# Side-chain swaps in a nanobody against a Nosocomiicoccus DUF1798 protein

The target was a DUF1798 domain-containing protein from Nosocomiicoccus.

Target sequence: MNSDLKSSDLRMYLKEVKHKYETAQNGYNYSFENEIQPFLNYADKIATSIESISSDRYYNSDTKVKLSQQITELAMACHKKEFKTRLFNEKFKFISMWFNYIINKELI

Starting nanobody, numbered sequentially: QLQLVESGGGLVQAGGSLRLSCTASGSTNMMGWFRQGPGKEREFVAVIDDGGITTYYVDSVKGRFTISRDNAKNTLYLQMNSLKSEDTAVYYCAAKLRGSDSFSYWGKGTRVTVSS

The two are predicted to dock like this:
Amino acid sequence: MNSDLKSSDLRMYLKEVKHKYETAQNGYNYSFENEIQPFLNYADKIATSIESISSDRYYNSDTKVKLSQQITELAMACHKKEFKTRLFNEKFKFISMWFNYIINKELI
Amino acid sequence: QLQLVESGGGLVQAGGSLRLSCTASGSTNMMGWFRQGPGKEREFVAVIDDGGITTYYVDSVKGRFTISRDNAKNTLYLQMNSLKSEDTAVYYCAAKLRGSDSFSYWGKGTRVTVSS
Repeated sequence: MNSDLKSSDLRMYLKEVKHKYETAQNGYNYSFENEIQPFLNYADKIATSIESISSDRYYNSDTKVKLSQQITELAMACHKKEFKTRLFNEKFKFISMWFNYIINKELI
Repeated sequence: QLQLVESGGGLVQAGGSLRLSCTASGSTNMMGWFRQGPGKEREFVAVIDDGGITTYYVDSVKGRFTISRDNAKNTLYLQMNSLKSEDTAVYYCAAKLRGSDSFSYWGKGTRVTVSS
């Protein structure tokens, strides 16, 4: 992950968390050090970059903090078989909505 | 330099409980517990995010171990219940700072011995 956040990075994150969640729900047991930790590192870079994006009326400092937290929380939680589908859908929708806003408003 | 100091290890009979603590000298991001049993490589046990909300456990300890943290005290905990002889190991506290690719800070470990 380079220091410049691109739309493709945001779309890839969404694709990957959904894939990891579905794979976990199908019974796959993730290795923390080989599989989860690299993805957490990837998500942390996205979350850090999200905080550096310029604010506007709707994408403000409170939103940045919440979005950053949700990105990193979901990155870990999506690997858990016991993570309930309702909660996954809520976090995924929240992150997806703000990623789409950032992309459509060309904030990156 | 961030320092991590574990405590709470000891000798306990199978089926018993222990609570490990790890005090950090400053703020951390993600924290975790790892362990190394006799003649084995170090293995992951549990991890907790900076907010103390999201956790992940190795399958062998799920339902028996609980990781938690108190950020006001810079302290990480591992509550270990229903201990088994297979849990015998040196337990290491580890911390990852924001932006790091790996757990870069490690305690010296606390020994847990589970007798049958």

Every structure and binding outcome here was predicted by computer, not measured.

## Step 1: I53R and T55S

The binder's Ile53 only grazed the target's Glu73, while Thr55 made a backbone hydrogen bond to target Lys80. With I53R and T55S present, the binder's hold was predicted to tighten, and this became the running best.

Arg53 formed a salt bridge with Glu73, and Ser55 kept the backbone bond. Putting a positive charge beside an acid was the likely gain, although neither swap was tested alone.

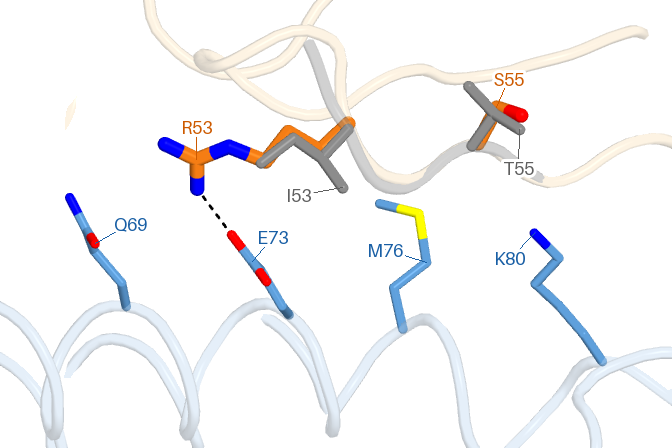
I53R and T55S, with old side chains in gray, new ones in orange, and target Gln69, Glu73, Met76 and Lys80 in blue. Throughout, dashed lines are the polar contacts of just the one model drawn; a bond that most other predictions lack is treated as absent in the text.

## Step 2: D49P and R53T

The binder's Asp49 sat near the like charge of target Glu73, the partner of Arg53. Carrying D49P and R53T, the binder was expected to attach less firmly, so the running best stayed.

Pro49 rested against target Met76, which binder Met30 no longer touched, and Thr53 hydrogen-bonded to Glu73. Losing the salt bridge may have outweighed any relief from removing the acid.

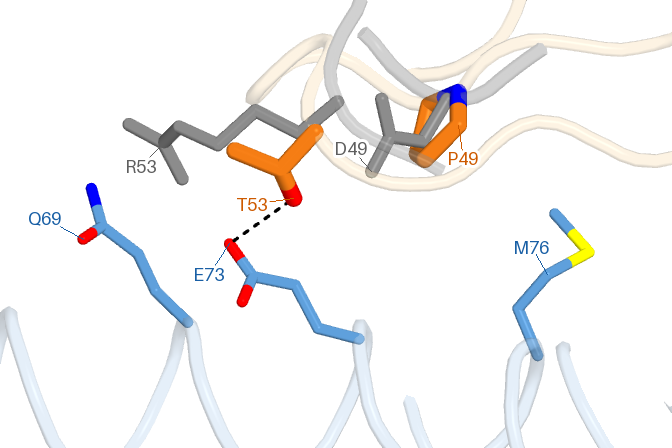
D49P and R53T beside target Gln69, Glu73 and Met76.

## Step 3: V47Y and K96D

Binder Val47 nestled against target Phe32 and Met76, and Lys96 just brushed target Asn41. For predicted binding, V47Y with K96D was very harmful, and the pair was dropped.

No reliable bound arrangement emerged, so there were no contacts to read. Tyrosine may have been too large for valine's space, but the charge reversal at 96 could also have been responsible.

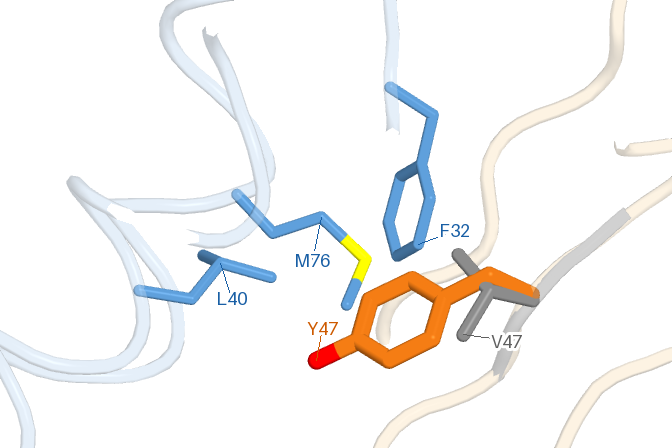
V47Y laid onto the earlier design's pose, with target Phe32, Leu40 and Met76.

## Step 4: Y56L and D101Y

Binder Tyr56 lay against target Ile36, Met76, His79 and Lys80, and Asp101 made a backbone hydrogen bond to target Asn41. With Y56L and D101Y, computed binding stayed about where it was, and neither was kept.

Leu56 retained all those partners except His79. Tyr101 kept the backbone bond and also leaned on Asn41, while binder Phe34 picked up target Phe32. Leucine apparently supplied much of the ring's hydrophobic contact, though the two swaps might have offset each other.

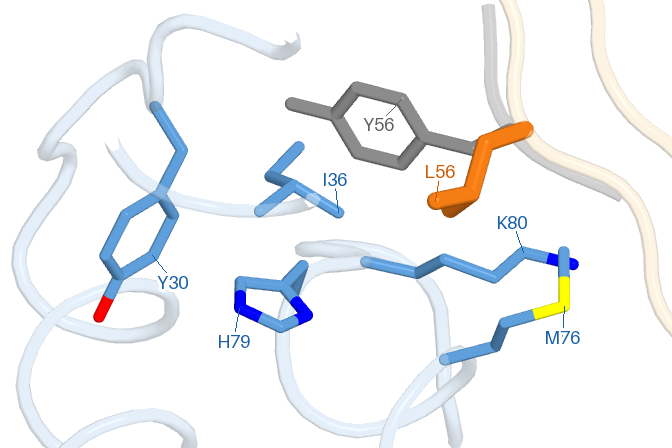
Y56L among target Tyr30, Ile36, Met76, His79 and Lys80.

## Step 5: S100L and F103I

Binder Ser100 hardly reached target Asn41, whereas Phe103 pressed on target Phe32 and Gln37. Modelled binding for the S100L and F103I variant seemed weaker than for the running best, and it was set aside.

Leu100 still only skimmed Asn41, and Ile103 kept Phe32 but lost Gln37. Binder Met30 left target Met76 and, along with Phe34, met Phe32, while Arg53 added contact with target Glu73. Losing the broad aromatic face at 103 was a plausible cause.

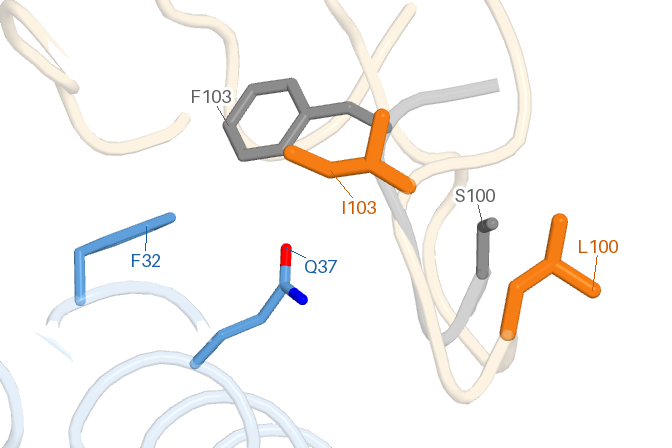
S100L and F103I, with target Phe32 and Gln37.

## Step 6: R53T and F103L

Binder Arg53 paired with target Glu73, and Phe103 covered target Phe32 and Gln37. In the prediction, the R53T and F103L variant looked like a worse binder than the running best, which stayed in place.

Thr53 offered a hydrogen bond instead of the salt bridge. Leu103 touched Phe32 and made a backbone hydrogen bond to Gln37. Binder Phe34 gained Phe32, and Met30 lost target Met76. Either the missing charge or the missing ring could have explained the decline.

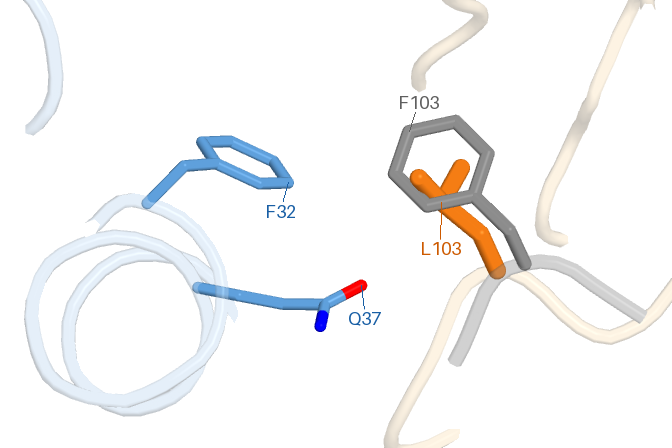
F103L next to target Phe32 and Gln37.

## Step 7: R53Q and Y56R

These swaps replaced binder Arg53, bridged to target Glu73, and Tyr56, seated on target Ile36, Met76, His79 and Lys80. With R53Q and Y56R present, the predicted hold loosened sharply, and both were discarded.

The binder could not be placed with confidence. Arg56 would have brought a positive charge to a largely hydrophobic patch beside Lys80, probably compounding the loss of the salt bridge.

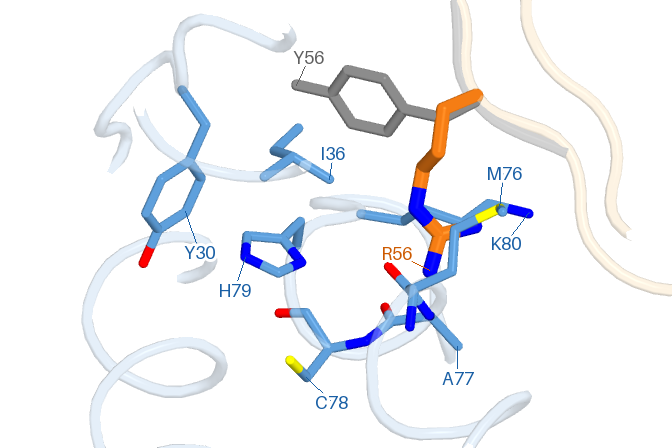
Y56R overlaid on the earlier design's pose, near target Ile36, Met76, His79 and Lys80.

## Step 8: R53Y and F103I

In the running best, Arg53 still held target Glu73, and Phe103 lay across target Phe32 and Gln37. Carrying R53Y and F103I, the binder was predicted to attach less firmly, and the variant went no further.

Tyr53 made only marginal contact with Glu73, as did Ile103 with Phe32 and Gln37. Both sites seemed to lose a useful interaction, and bulk at 53 appeared to be no substitute for charge.

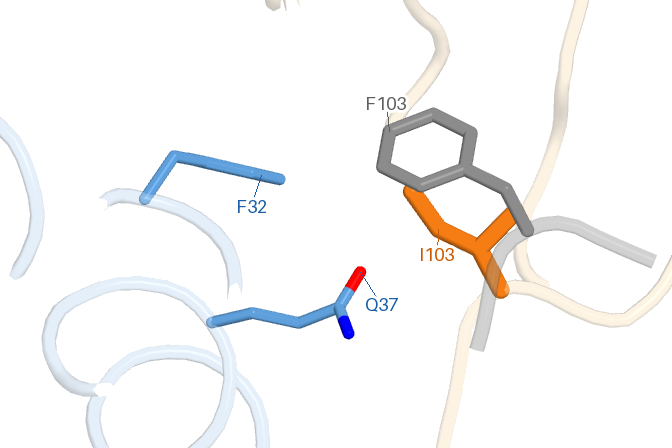
F103I alongside target Phe32 and Gln37.

## Step 9: S55I, D101W and F103R

Binder Ser55 and Asp101 made backbone hydrogen bonds to target Lys80 and Asn41, respectively, and Phe103 contacted target Phe32 and Gln37. For computed binding, the combination of S55I, D101W and F103R was severely harmful and was rejected.

The prediction gave no trustworthy complex. A charged arginine against Phe32 was one suspect, though the added bulk at 55 and 101 could not be cleared.

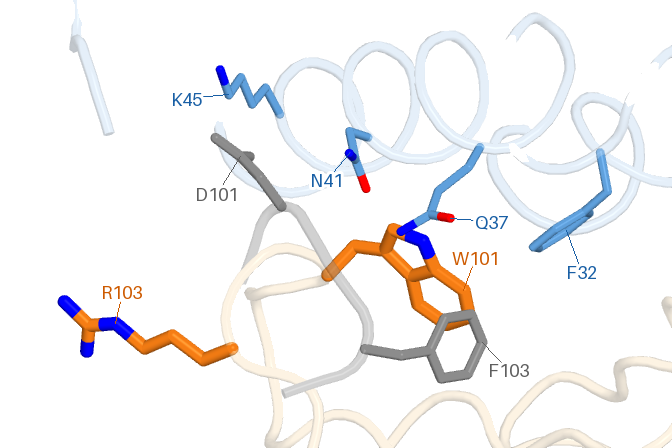
D101W and F103R placed on the earlier design's pose, with target Phe32, Gln37, Asn41 and Lys45.

## Step 10: V47D and R53H

Binder Val47 sat against target Phe32 and Met76, while Arg53 countered the charge of target Glu73. With V47D and R53H, predicted binding went far down, leaving the running best unchanged.

The binder's position was too uncertain to assign contacts. Burying a carboxylate between nonpolar side chains is costly, which made Asp47 a likely cause. Histidine, being mostly neutral, would also have been a poor stand-in for arginine.

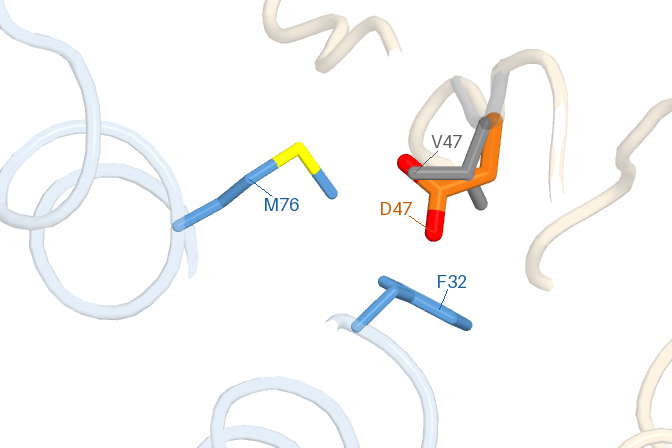
V47D superimposed on the earlier design's pose, by target Phe32 and Met76.

## Step 11: R53H, S55Q and D101Y

Binder Arg53 formed the salt bridge to target Glu73, and Ser55 and Asp101 had backbone bonds to target Lys80 and Asn41. Predicted binding strength with R53H, S55Q and D101Y seemed lower than for the running best, so none was retained.

His53 scarcely reached Glu73. Both backbone bonds survived, and Tyr101 added another to target Gln37 while resting on Asn41. With those positions still engaged, the lost salt bridge was the simplest explanation.

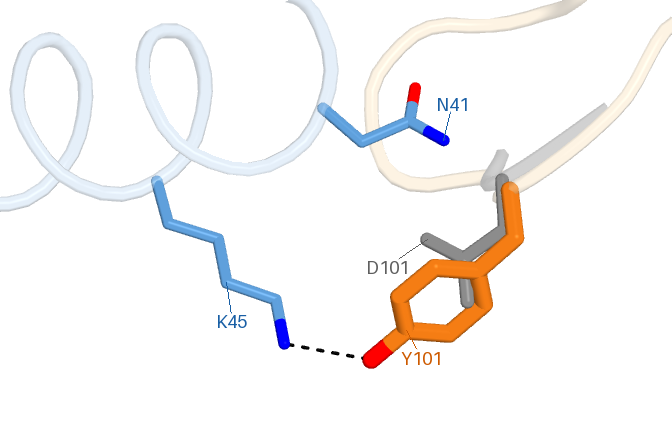
D101Y near target Asn41 and Lys45.

## Step 12: N29Y and G51S

Neither Asn29 nor Gly51 of the binder had any consistent contact with the target. As modelled, the N29Y and G51S variant looked like a better binder than the running best, and it took over that role.

Tyr29 lay against target Asp44 and hydrogen-bonded to it, while Ser51 lightly touched target Glu73. The longer aromatic side chain probably helped by widening the interface, but its contribution was not separated from that of Ser51.

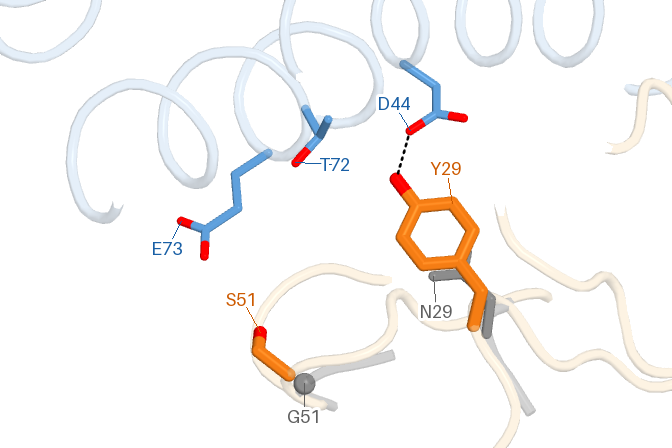
N29Y and G51S, with target Asp44, Thr72 and Glu73.

## Step 13: V47S and S100D

Binder Val47 still fitted against target Phe32 and Met76, and Ser100 sat at the edge of target Asn41. Once V47S and S100D were present, the computed hold loosened greatly, and the pair was dropped.

No dependable binding geometry came out. A small polar serine would have left the hydrophobic pair poorly covered, although the new negative charge at 100 may also have hurt.

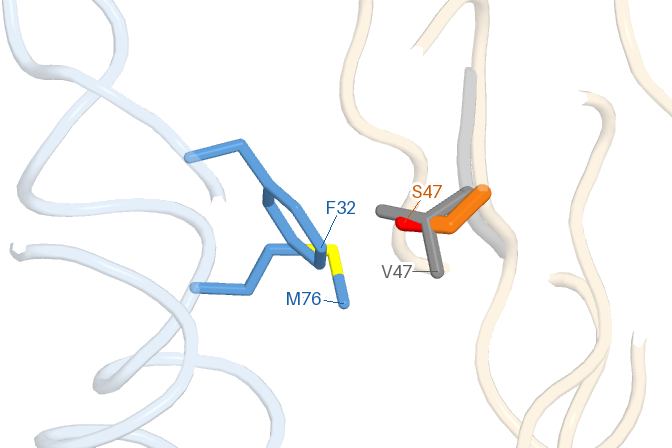
V47S mapped onto the earlier design's pose, with target Phe32 and Met76.

## Step 14: V47M and T54R

Binder Val47 and Thr54 shared target Met76, with Val47 also touching target Phe32 and Thr54 touching target Ala77. Carrying V47M and T54R, the binder was expected to attach far less firmly, and neither swap was kept.

The modelled complex was too uncertain to interpret. Both swaps replaced compact, branched residues with long, flexible ones, so crowding around Met76 was a reasonable guess.

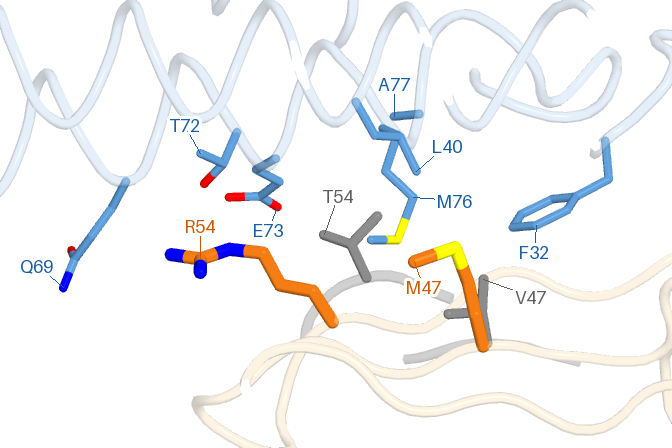
V47M and T54R amid target Phe32, Glu73, Met76 and Ala77.

## Step 15: R53Q, T54V and S55G

Along this stretch of the binder, Arg53 paired with target Glu73, Thr54 met target Met76 and Ala77, and Ser55 had its backbone bond to target Lys80. For predicted binding, R53Q, T54V and S55G together were harmful, and the running best stood.

Gln53 touched Glu73 without a salt bridge, Val54 added Glu73 to threonine's partners, and Gly55 preserved the backbone bond. Binder Ser51 gained a hydrogen bond to Glu73, while Met30 lost Met76. The missing charge, perhaps with extra flexibility from glycine, may have outweighed the gains.

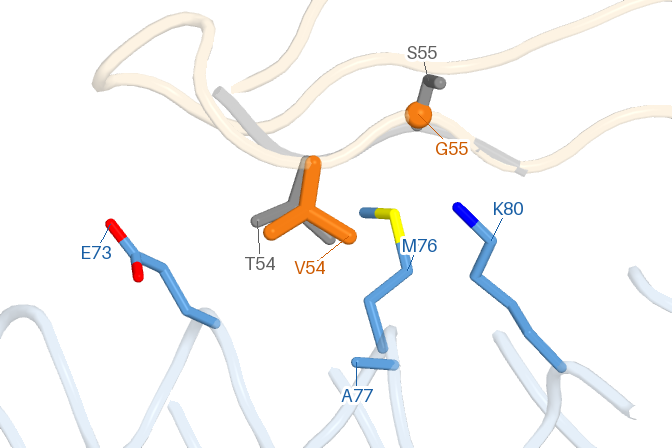
T54V and S55G beside target Glu73, Met76, Ala77 and Lys80.

## Step 16: R53T and T54V

The starting contacts were again those of binder Arg53 with target Glu73, and Thr54 with target Met76 and Ala77. With R53T and T54V, modelled binding stayed roughly level, and the variant was not adopted.

Thr53 rested against Glu73, Val54 touched all three target residues, and binder Asp101 gained a backbone bond to target Gln37. Since both earlier variants containing R53T had fared worse, valine's extra contact may have compensated for the lost salt bridge.

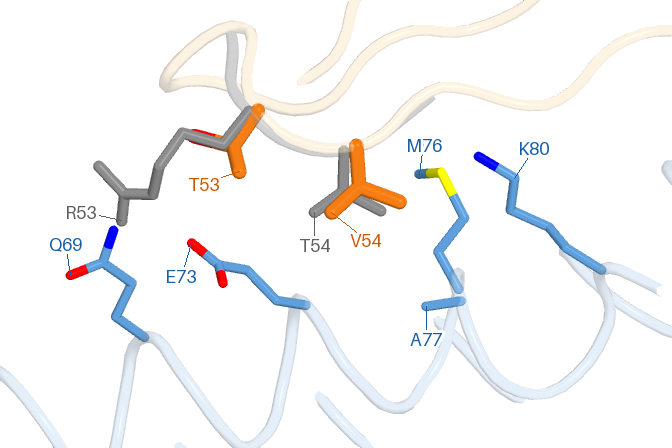
R53T and T54V near target Gln69, Glu73, Met76 and Ala77.

## Step 17: Y29F and S102P

Binder Tyr29 lay on target Asp44 and hydrogen-bonded to it, while Ser102 only brushed target Gln37. Computed binding strength for the Y29F and S102P variant seemed level with the running best, which was retained.

Phe29 lacked the hydrogen bond but touched Asp44 and target Thr72, and Pro102 settled against target Gln37 and Asn41. Binder Lys96 gained a salt bridge to Asp44, while Arg98 lost its contact there and Asp101 lost its backbone bond to Asn41. Gains and losses apparently cancelled, suggesting that the hydroxyl at 29 was dispensable in this setting.

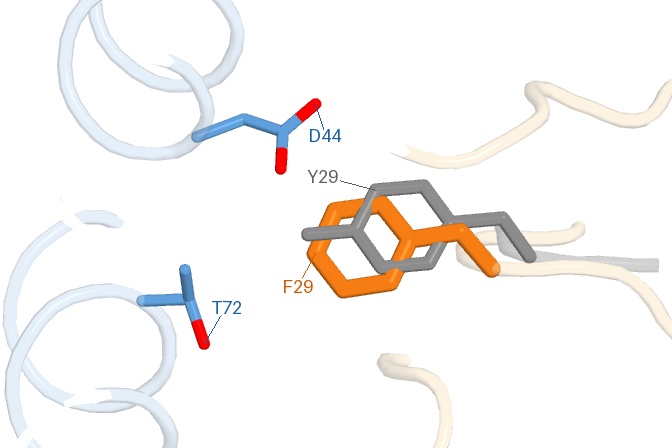
Y29F next to target Asp44 and Thr72.

## Step 18: M30L, D49P and T54V

Binder Met30 touched target Leu40 and Met76, Asp49 remained near the negative charge of target Glu73, and Thr54 met target Met76 and Ala77. In the prediction, the M30L, D49P and T54V variant looked like a better binder than the running best, and it was carried forward.

Leu30 kept only Leu40, Pro49 moved against Met76, and Val54 spanned Glu73, Met76 and Ala77. Binder Tyr29 shifted its hydrogen bond from target Asp44 to Thr72, which it also leaned on, and Ser51 reached target Gln69.

Unlike in step 2, Pro49 arrived with Arg53 intact. Removing a repulsive charge while keeping the salt bridge and adding nonpolar contact probably helped, though no single swap could be credited.

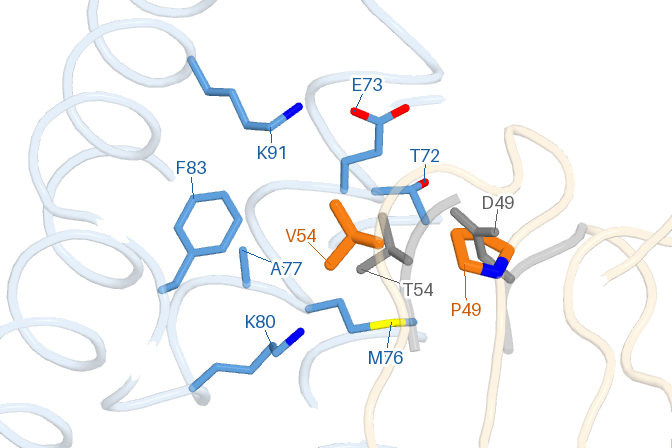
D49P and T54V among target Thr72, Glu73, Met76 and Ala77.

## The overall best: N29Y, M30L, D49P, G51S, I53R, T54V and T55S

The step 18 design was the overall best, combining the swaps from steps 1, 12 and 18. It was predicted to bind far better than the starting nanobody, with a confidently modelled interface.

Final sequence: QLQLVESGGGLVQAGGSLRLSCTASGSTYLMGWFRQGPGKEREFVAVIPDSGRVSYYVDSVKGRFTISRDNAKNTLYLQMNSLKSEDTAVYYCAAKLRGSDSFSYWGKGTRVTVSS

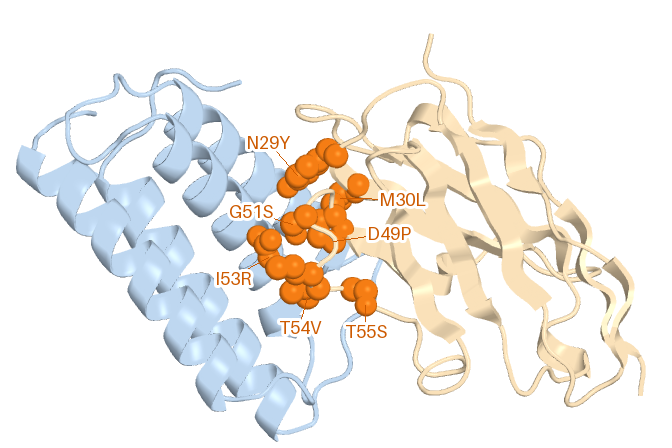
The final complex, with the target in pale blue, the binder in pale orange, and side chains that differ from the start as orange spheres.

## What this target wanted from a binder

The predictions favored close nonpolar cover over target Phe32 and Met76. Binder Phe34, Phe44, Val47 and Phe103 surrounded Phe32, while Val47, Pro49, Val54 and Tyr56 covered Met76, and Leu30 met nearby target Leu40. Compact side chains appeared to suit 47, 49 and 54, and an aromatic ring suited 103. Position 56 accepted tyrosine or, alongside D101Y, leucine.

Around that patch, the predictions favored positive charges facing the target's acids. In the final model, binder Arg53 paired with target Glu73, Lys62 with Glu82, Lys96 with Asp44, and Arg98 with Asp44 and Glu51. An aromatic residue at binder position 29 reached target Asp44 and Thr72, binder Ser51 hydrogen-bonded to Glu73, and positions 55, 99 and 101 supplied backbone bonds.

The changes to avoid were an acid near Glu73, a larger or polar residue at 47, arginine at 54, 56 or 103, and loss of the ring at 103. Giving up Arg53 was predicted to weaken binding in every variant except R53T with T54V. Because every step combined swaps, these position-by-position preferences remained inferences.